Researcher: The target is a DUF924 family protein from Burkholderiales: MTRTEIEGALGSDVLDYWFADVDDSTQLGPQHPAFLRWNAKQPEVDSYIRERYSGLYGELQQLLQDGWQPGAVRDRLGAILVLDQFPRHMFRGLPKMYATDELARVLTLGTLETSVHRELPLAYAMFLYTPLMHSERVEDQQQMLALFGELRDAAKVKSPHNLQFFEMSYGYARRHLEIVERFGRFPHRNAVLGRTTTESEAVFLTEPNSSF

The starting antibody Fv, numbered sequentially along each chain, is: VH: DVQLQESGPSLVKPSQTLSLTCSVTGDSIGINFWSWIRKFPGNRLEYMGYVLNDRFIFYNPSLKSRISITRDTSKNQYYLDLNSVTTEDTATYYCANNGLKYWGQGTLVTVSA VL: DIVLTQSPATLSVTPGNSVSLSCRASQSVDKYLHWYQQKSHESPRLLIKYAKTLESGIPSRFSGSGSGTDFTLSINSVETEDFGMYFCQQAYAFNFTFGGGTKLEIK

Co-folded model of the target and the binder:
Amino acid sequence: MTRTEIEGALGSDVLDYWFADVDDSTQLGPQHPAFLRWNAKQPEVDSYIRERYSGLYGELQQLLQDGWQPGAVRDRLGAILVLDQFPRHMFRGLPKMYATDELARVLTLGTLETSVHRELPLAYAMFLYTPLMHSERVEDQQQMLALFGELRDAAKVKSPHNLQFFEMSYGYARRHLEIVERFGRFPHRNAVLGRTTTESEAVFLTEPNSSF
Amino acid sequence: DVQLQESGPSLVKPSQTLSLTCSVTGDSIGINFWSWIRKFPGNRLEYMGYVLNDRFIFYNPSLKSRISITRDTSKNQYYLDLNSVTTEDTATYYCANNGLKYWGQGTLVTVSA
Amino acid sequence: DIVLTQSPATLSVTPGNSVSLSCRASQSVDKYLHWYQQKSHESPRLLIKYAKTLESGIPSRFSGSGSGTDFTLSINSVETEDFGMYFCQQAYAFNFTFGGGTKLEIK
Repeated sequence: MTRTEIEGALGSDVLDYWFADVDDSTQLGPQHPAFLRWNAKQPEVDSYIRERYSGLYGELQQLLQDGWQPGAVRDRLGAILVLDQFPRHMFRGLPKMYATDELARVLTLGTLETSVHRELPLAYAMFLYTPLMHSERVEDQQQMLALFGELRDAAKVKSPHNLQFFEMSYGYARRHLEIVERFGRFPHRNAVLGRTTTESEAVFLTEPNSSF
Repeated sequence: DVQLQESGPSLVKPSQTLSLTCSVTGDSIGINFWSWIRKFPGNRLEYMGYVLNDRFIFYNPSLKSRISITRDTSKNQYYLDLNSVTTEDTATYYCANNGLKYWGQGTLVTVSA
Repeated sequence: DIVLTQSPATLSVTPGNSVSLSCRASQSVDKYLHWYQQKSHESPRLLIKYAKTLESGIPSRFSGSGSGTDFTLSINSVETEDFGMYFCQQAYAFNFTFGGGTKLEIK
């Protein structure tokens, strides 16, 4: 694909698939197709993403390694989805599902410096922030939780019918921070990543809600 | 073919905790929706709460301070705990999954001194 | 909470005739309205999902219509096995609610 074709795919095709027609007026209930796509681990979503976006994933990695970066906020979000969300579908259960998390994190941090993310619909901004929720750095987790708090507060005004969704998302984000504060990492990743589990982590992994 | 089976006591005394188990075969409880619903005498249905794979737990606000739903993926079971029961909690309790397509047989729990 | 009001509370019908059951929501639930049948001593059975979609294995004499606040379950040529309770349920909001039910009984 040409650079122009990759930018077009990131800023429109990727976002059109992931968000469809979701905006701040959309009720994000538990059976909404977008909510299910994001949260419900559907095998058909994994297959679709693998078949449609594996090529873009490889080409995006190469362009970023060669020094290219997306400019527009929509293109940046598309790249973040391809690097952060889509590998969790394409490579579920494999170490490769985490391999581009750092690239996505860097794009998120760079985008936050410009504040253009505040123009996005709240659900879009949530996915812009998600690479920080996946980080094993406590500082990133703390920043992430503050950003998810801002989403919840913004929902009270811009999207009040979705306050429950953003409150639940905040609780989910806080669970991530609590684990990284306690262990400095996500113990549930240890087996997939070939990391030795400590005794305290082994006890924790027997508890409810010890993984994501 | 997915099958769900409720198990637990049929009689619970007021002020105790009602604890039920849903045993699942034919699907993994680590994915999809897993719900508790109850039917009162007089045919009124109440959605008690659910877990959404490993991400979210929702509780009916009317039960929020009394209800807990947990799971054990190694046993492929999920659980209902309802604290401080009264005779008003007498109902048939169902577990169900996947948009309420698959339901257990139901278990009648009577709350009586 | 989103309140679902089902009417009538009881509907008496001679087998072979057609009926319509109503469910009215206190606010729009879009298409996120489902219909269940429950016969005596049985678990509820999903009939119609997303207002109009017939669940796999349900006879074609069942159909659903409506969107927003007003929904209808139709049974064309009622059979003796159709008698029992019918419930609507919304899944628009996270706090799922059921209607009070309609009892379908032999006339």

Modeller: The complexes are computed models and the binding outcomes are predictions drawn from them, so nothing here is measured.

Researcher: What does VH N32D do?

Modeller: Predicted affinity is about the same, so the starting design remains the reference. Asn32 in CDR-H1 only grazes target Ala40, and aspartate makes no lasting contact. VH Arg55 also loses its hydrogen bond to the target Trp38 backbone, at no apparent cost.

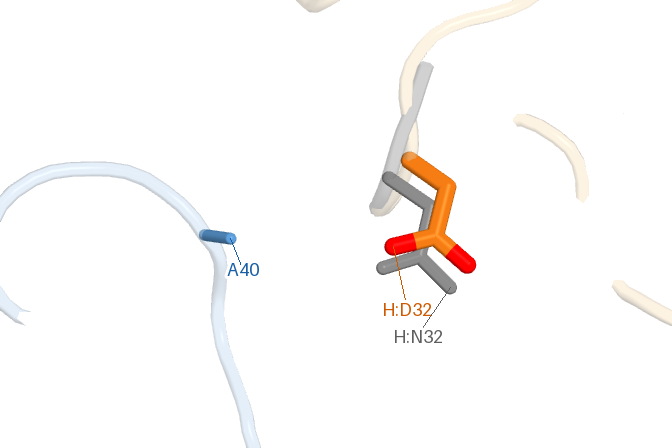
VH N32D near target Ala40, with the old side chain gray, the new one orange and the target blue. The close-ups each come from a single predicted structure, whose polar contacts are dashed; the text counts only contacts that most of the models share.

Researcher: And VH R55K?

Modeller: It scores level with the reference and is not kept. Arg55 in CDR-H2 hydrogen-bonds with target Trp38, Asn39 and Arg175 and rests against Tyr172. Lysine gives up those bonds but lies against Ser169 and Tyr172, while VH Leu52 gains contact with target Ala40. The arginine's network therefore seems dispensable.

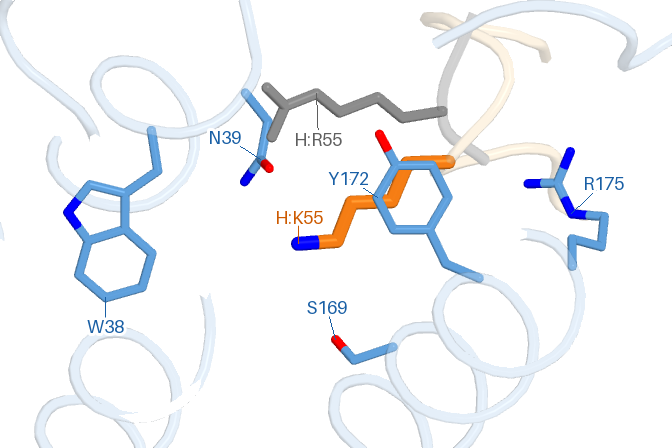
VH R55K with target Trp38, Asn39, Ser169, Tyr172 and Arg175.

Researcher: What about VL Y92R/F94V?

Modeller: The pair is predicted to weaken binding greatly and is dropped. In CDR-L3, Tyr92 rests on target Gln27, while Phe94 spans the Leu28–Pro30 loop and the helical residues Phe35, Gln164, Phe165 and Met168. Both replacements only skim the loop, and the pose shifts. Valine is probably too small for that largely hydrophobic patch, though either mutation could contribute.

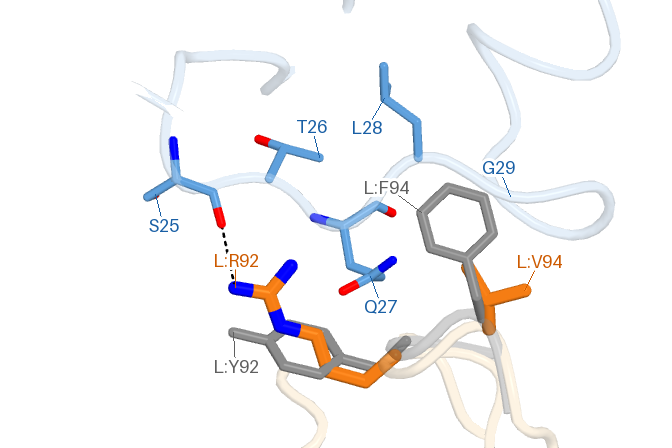
VL Y92R/F94V by target Ser25 to Gly29, with the old binder overlaid on the new pose.

Researcher: How does VH G30N/R55K fare?

Modeller: Predicted affinity rises, and this becomes the reference. Gly30 brushes target Lys41, and Asn30 is similarly peripheral, while Lys55 keeps only the Tyr172 contact. Nearby, however, VH Ile31 meets target Pro43, and VH Asn32 gains hydrogen bonds with target Ala40 and Gln42. Since R55K alone is neutral, Asn30 may help in this combination by reseating CDR-H1.

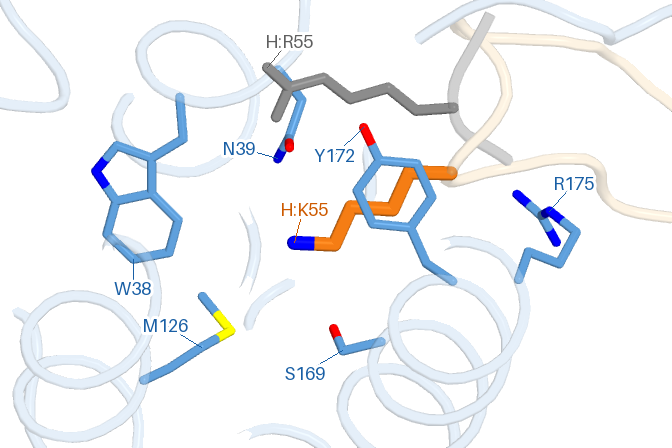
VH R55K with target Trp38, Asn39, Met126, Ser169, Tyr172 and Arg175.

Researcher: What happens with VH D54N and VL Y92N?

Modeller: Predicted binding hardly changes, so the reference stands. Asn54 keeps the aspartate's backbone hydrogen bond to target Arg175, bonds to Ser211 and touches Phe212. VL Asn92 loses the tyrosine's close contact with target Gln27. The gains and the loss may cancel.

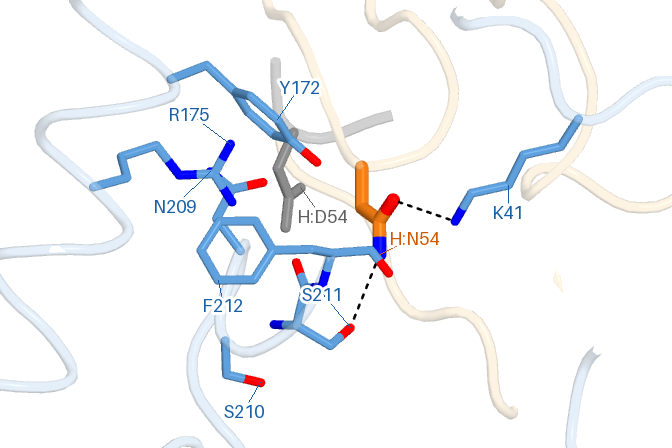
VH D54N near target Arg175 and Asn209 to Phe212.

Researcher: And VH D54P?

Modeller: It scores about even with the reference and is set aside. Proline has no backbone NH, and the bond to target Arg175 gives way to contact with Phe212. VH Lys55 gains a hydrogen bond to target Ser169. Position 54 apparently needs no charge.

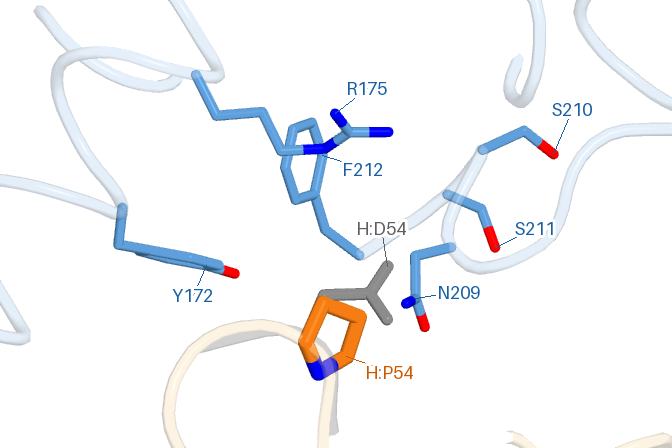
VH D54P near target Tyr172, Arg175 and Asn209 to Phe212.

Researcher: What about VH L52P with VL Y32S/F96Y?

Modeller: Predicted affinity falls sharply, so none is kept. VH Leu52 sits against target Phe35, Asn39 and Ala40, and VL Tyr32 against Gln31, but proline and serine hold none of these contacts. VL Tyr96 retains target Pro30 and adds Gln31, while VH Phe33 loses Pro30. Lost packing in both chains is the likely cause.

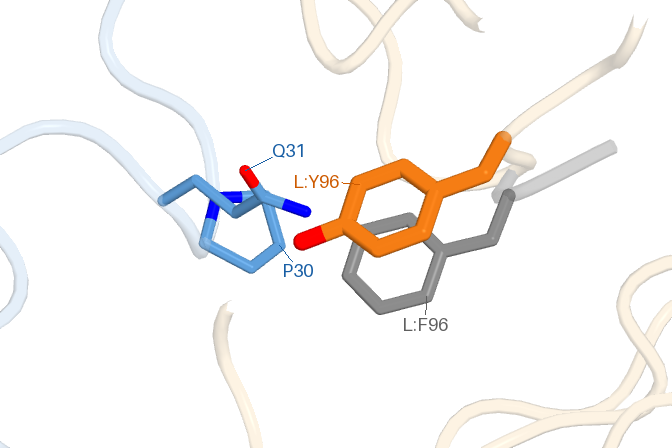
VL F96Y with target Pro30 and Gln31.

Researcher: What does VL A93V do?

Modeller: It is predicted to strengthen binding and joins the reference. Alanine and valine both only graze target Gln27 and Pro30, so direct contacts do not explain the gain. VH Tyr50 now meets target Pro30, which suggests an indirect effect, perhaps from the branched valine steadying CDR-L3.

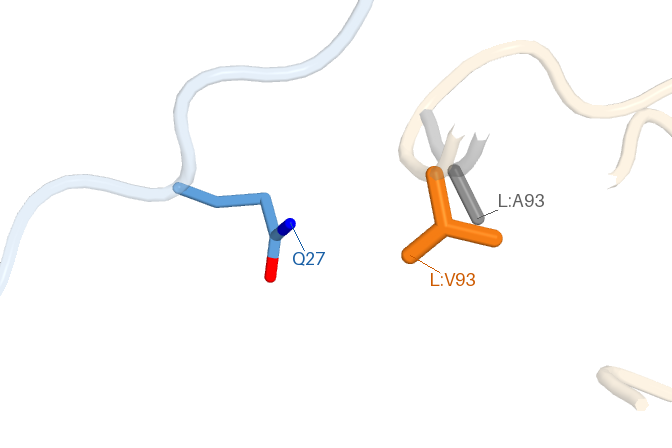
VL A93V near target Gln27.

Researcher: How about VH N32D/L52V?

Modeller: It is expected to bind about equally well, and the reference stays. Asp32 preserves the backbone hydrogen bond with target Ala40 but loses the bond to Gln42. Val52 keeps the leucine's contacts with target Phe35 and Asn39 without reaching Ala40. A new bond from VH Asn98 to target Gln31 may compensate.

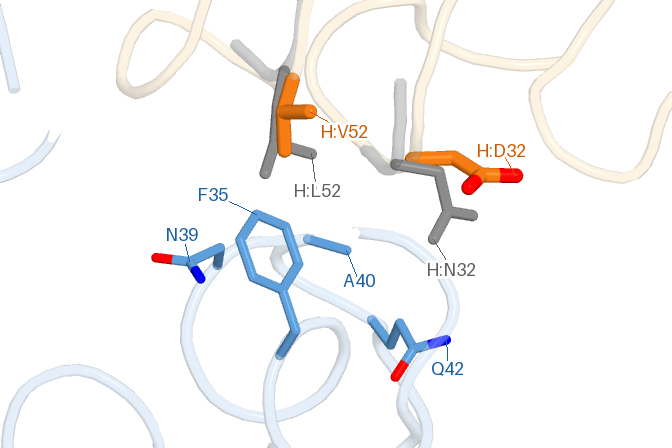
VH N32D/L52V with target Phe35, Asn39, Ala40 and Gln42.

Researcher: And VH N30G/L52V/D54P?

Modeller: This variant scores above the reference and replaces it. Position 30 returns to glycine and stays peripheral. Val52 holds target Phe35 and Asn39 but releases Ala40, and Pro54 gives up the Arg175 bond. VH Asn32 trades its earlier bonds for packing against target Ala40 and a bond to the Lys41 backbone, while VH Lys55 bonds to target Ser169. D54P and L52V each appear in a neutral variant, so the benefit may depend on the combination.

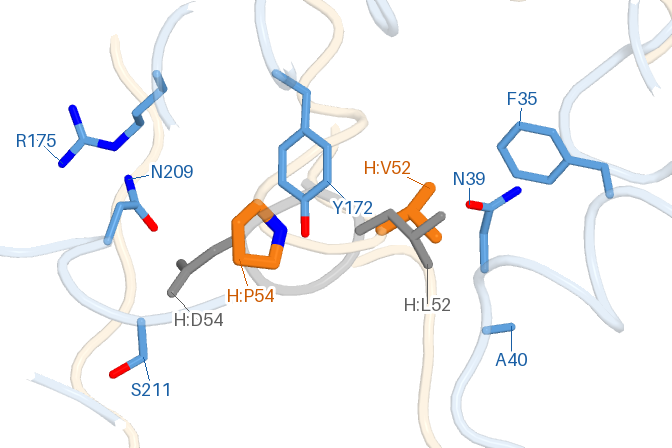
VH L52V/D54P near target Phe35, Asn39, Ala40, Tyr172, Arg175 and Ser211.

Researcher: What comes of VL A91S/Y92S/V93W?

Modeller: It is expected to be a much weaker binder and is discarded. Ser91 adds a hydrogen bond to the alanine's contact with target Gln31, but Ser92 loses the tyrosine's hold on Gln27, and Trp93, like valine, hardly engages the target. VH Phe33 also leaves target Pro30. Moving the aromatic bulk along CDR-L3 may disturb its fit.

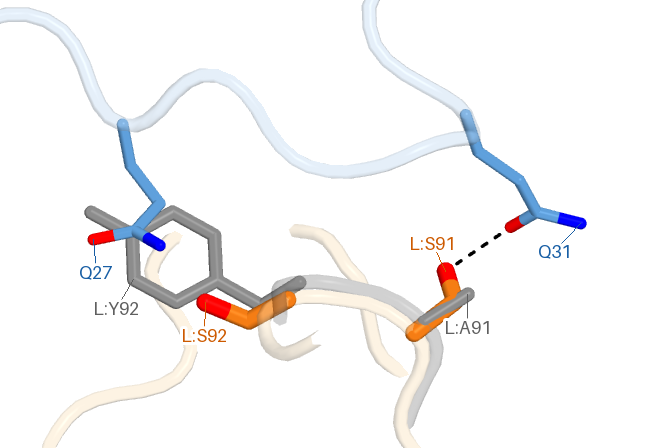
VL A91S/Y92S with target Gln27 and Gln31.

Researcher: What about VL A91N/F96M?

Modeller: Predicted affinity falls, and the reference holds. Position 91 still touches target Gln31 and position 96 still touches Pro30, so local contacts explain little. Flexible methionine may cover proline less well than a flat ring does. Elsewhere, VH Asn32 loses target Ala40 and Lys41, and VH Lys55 changes hydrogen-bond partners.

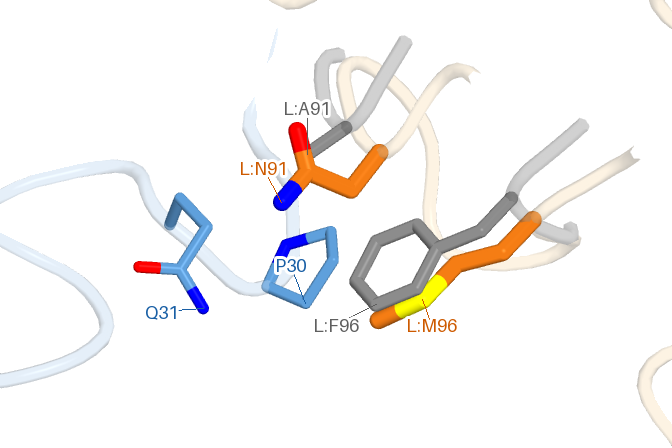
VL A91N/F96M with target Pro30 and Gln31.

Researcher: And VH F58W with VL Y50Q/F96W?

Modeller: That scores far below the reference and is dropped. VH Phe58 lies against target Gln164, which tryptophan only skims. VL Gln50 loses the tyrosine's faint contact with target Gln31, while VL Trp96 stays on Pro30. VH Asn32 again loses target Ala40 and Lys41. The larger rings may fit poorly, but no mutation can be singled out.

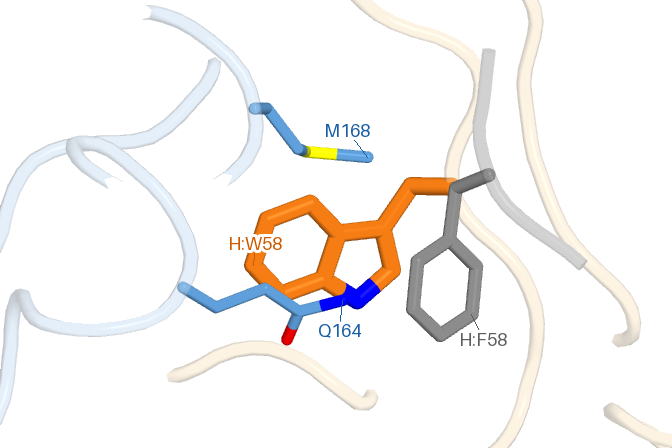
VH F58W near target Gln164 and Met168.

Researcher: How does VH N32A/N53T with VL Y32H fare?

Modeller: It is predicted to weaken binding substantially and is not kept. VH Asn32 and Asn53 hydrogen-bond to the target backbone at Lys41 and Asn39 respectively, and neither replacement does. VL His32 gains a bond to target Gln31 but loses the tyrosine's contact with target His32. The asparagine amides plausibly anchor VH to this stretch of backbone.

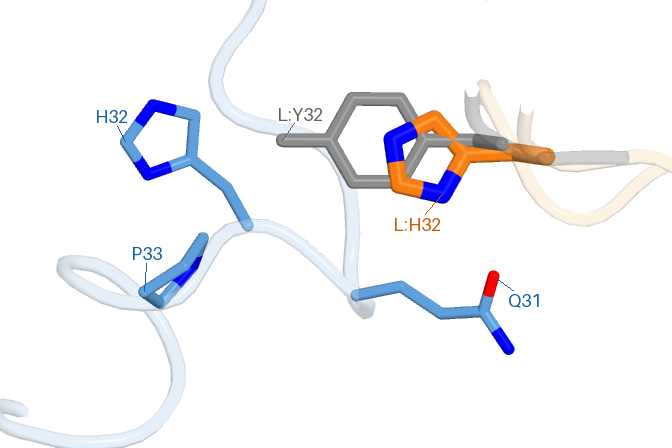
VL Y32H with target Gln31, His32 and Pro33.

Researcher: What does VH G30S/N32E do?

Modeller: It scores below the reference, which stays. Ser30, like glycine, only brushes target Lys41. Glu32 bonds to Lys41 through its own backbone and touches Gln42 instead of Ala40, but its carboxylate sits near target Glu44, where repulsion is likely. VH Asn53 also loses its bond to target Asn39.

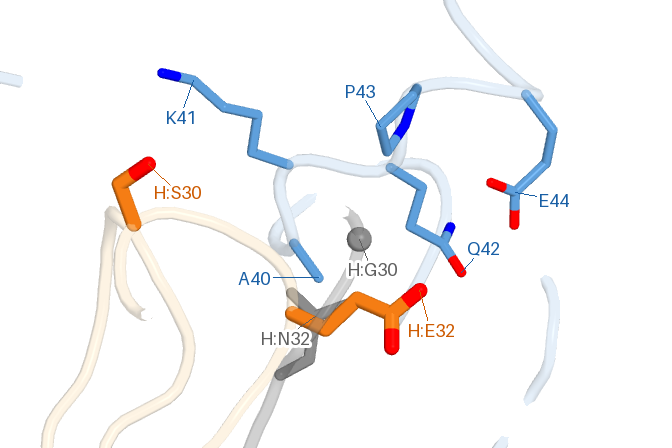
VH G30S/N32E beside target Ala40 to Glu44.

Researcher: What about VH G30A/F33W with VL Y32F?

Modeller: This is expected to be a weaker binder, so it is set aside. VH Phe33 bridges target Pro30 and Leu36, whereas tryptophan keeps only Leu36. VH Ala30 stays marginal, and VL Phe32 preserves the contacts with target Gln31 and His32. VH Asn32 loses target Ala40 and Lys41, so the cost probably lies in CDR-H1.

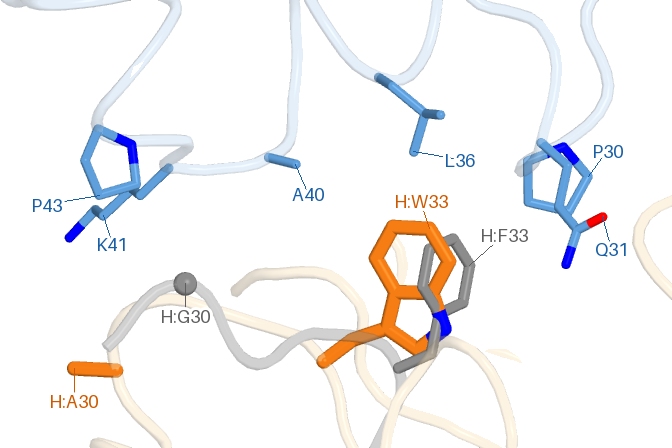
VH G30A/F33W near target Pro30, Leu36, Ala40, Lys41 and Pro43.

Researcher: And VH W34G/K55R with VL Y92N?

Modeller: Predicted affinity falls, leaving the reference unchanged. VH Arg55 keeps the lysine's partners, target Ser169 and Tyr172, and adds Met126, while VL Asn92 loosens contact with target Gln27. Both residues occur in earlier neutral comparisons. Neither tryptophan nor glycine at VH 34 steadily touches the target, so removing the ring may instead cost CDR-H1 internal support.

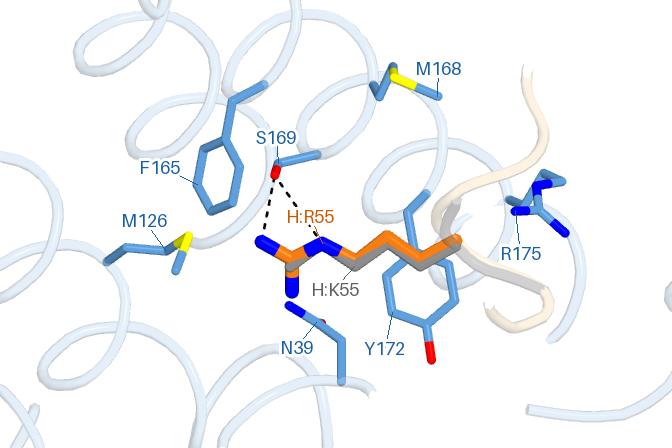
VH K55R with target Asn39, Met126, Ser169 and Tyr172.

Researcher: Which design is best overall?

Modeller: The one carrying VH L52V/D54P/R55K and VL A93V. It is predicted to bind far more strongly than the start, with a confidently modelled interface: VH: DVQLQESGPSLVKPSQTLSLTCSVTGDSIGINFWSWIRKFPGNRLEYMGYVVNPKFIFYNPSLKSRISITRDTSKNQYYLDLNSVTTEDTATYYCANNGLKYWGQGTLVTVSA VL: DIVLTQSPATLSVTPGNSVSLSCRASQSVDKYLHWYQQKSHESPRLLIKYAKTLESGIPSRFSGSGSGTDFTLSINSVETEDFGMYFCQQAYVFNFTFGGGTKLEIK

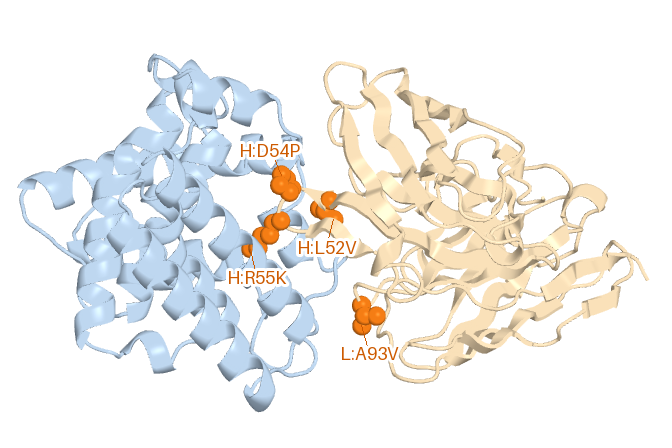
The final complex, with the target pale blue, the binder pale orange and side chains that differ from the start as orange spheres.

Researcher: What does this target want from a binder?

Modeller: The predictions favor aromatic cover around target Pro30 and the neighboring helices. VL Phe94 links Pro30 to Phe35, Phe165 and Met168, supported by VH Phe33, Phe56 and Phe58 and VL Phe96. VL Tyr32, His34 and Ala91 surround target Gln31, and VL Tyr92 covers Gln27.

They also favor short amides at VH 32 and 53, which bond to the target backbone at Lys41 and Asn39, although aspartate at 32 is tolerated in earlier references. In CDR-H2, a compact hydrophobic Val52 works alongside Pro54 and Lys55, the last reaching target Ser169 and Tyr172. Valine at VL 93 helps, apparently indirectly.

The predictions disfavor variants that shrink VL Phe94, VL Tyr32 or VH Trp34, enlarge interface phenylalanines to tryptophan, put proline at VH 52, or bring glutamate near target Glu44. Each of these comes with other mutations, so the individual cautions remain inferences.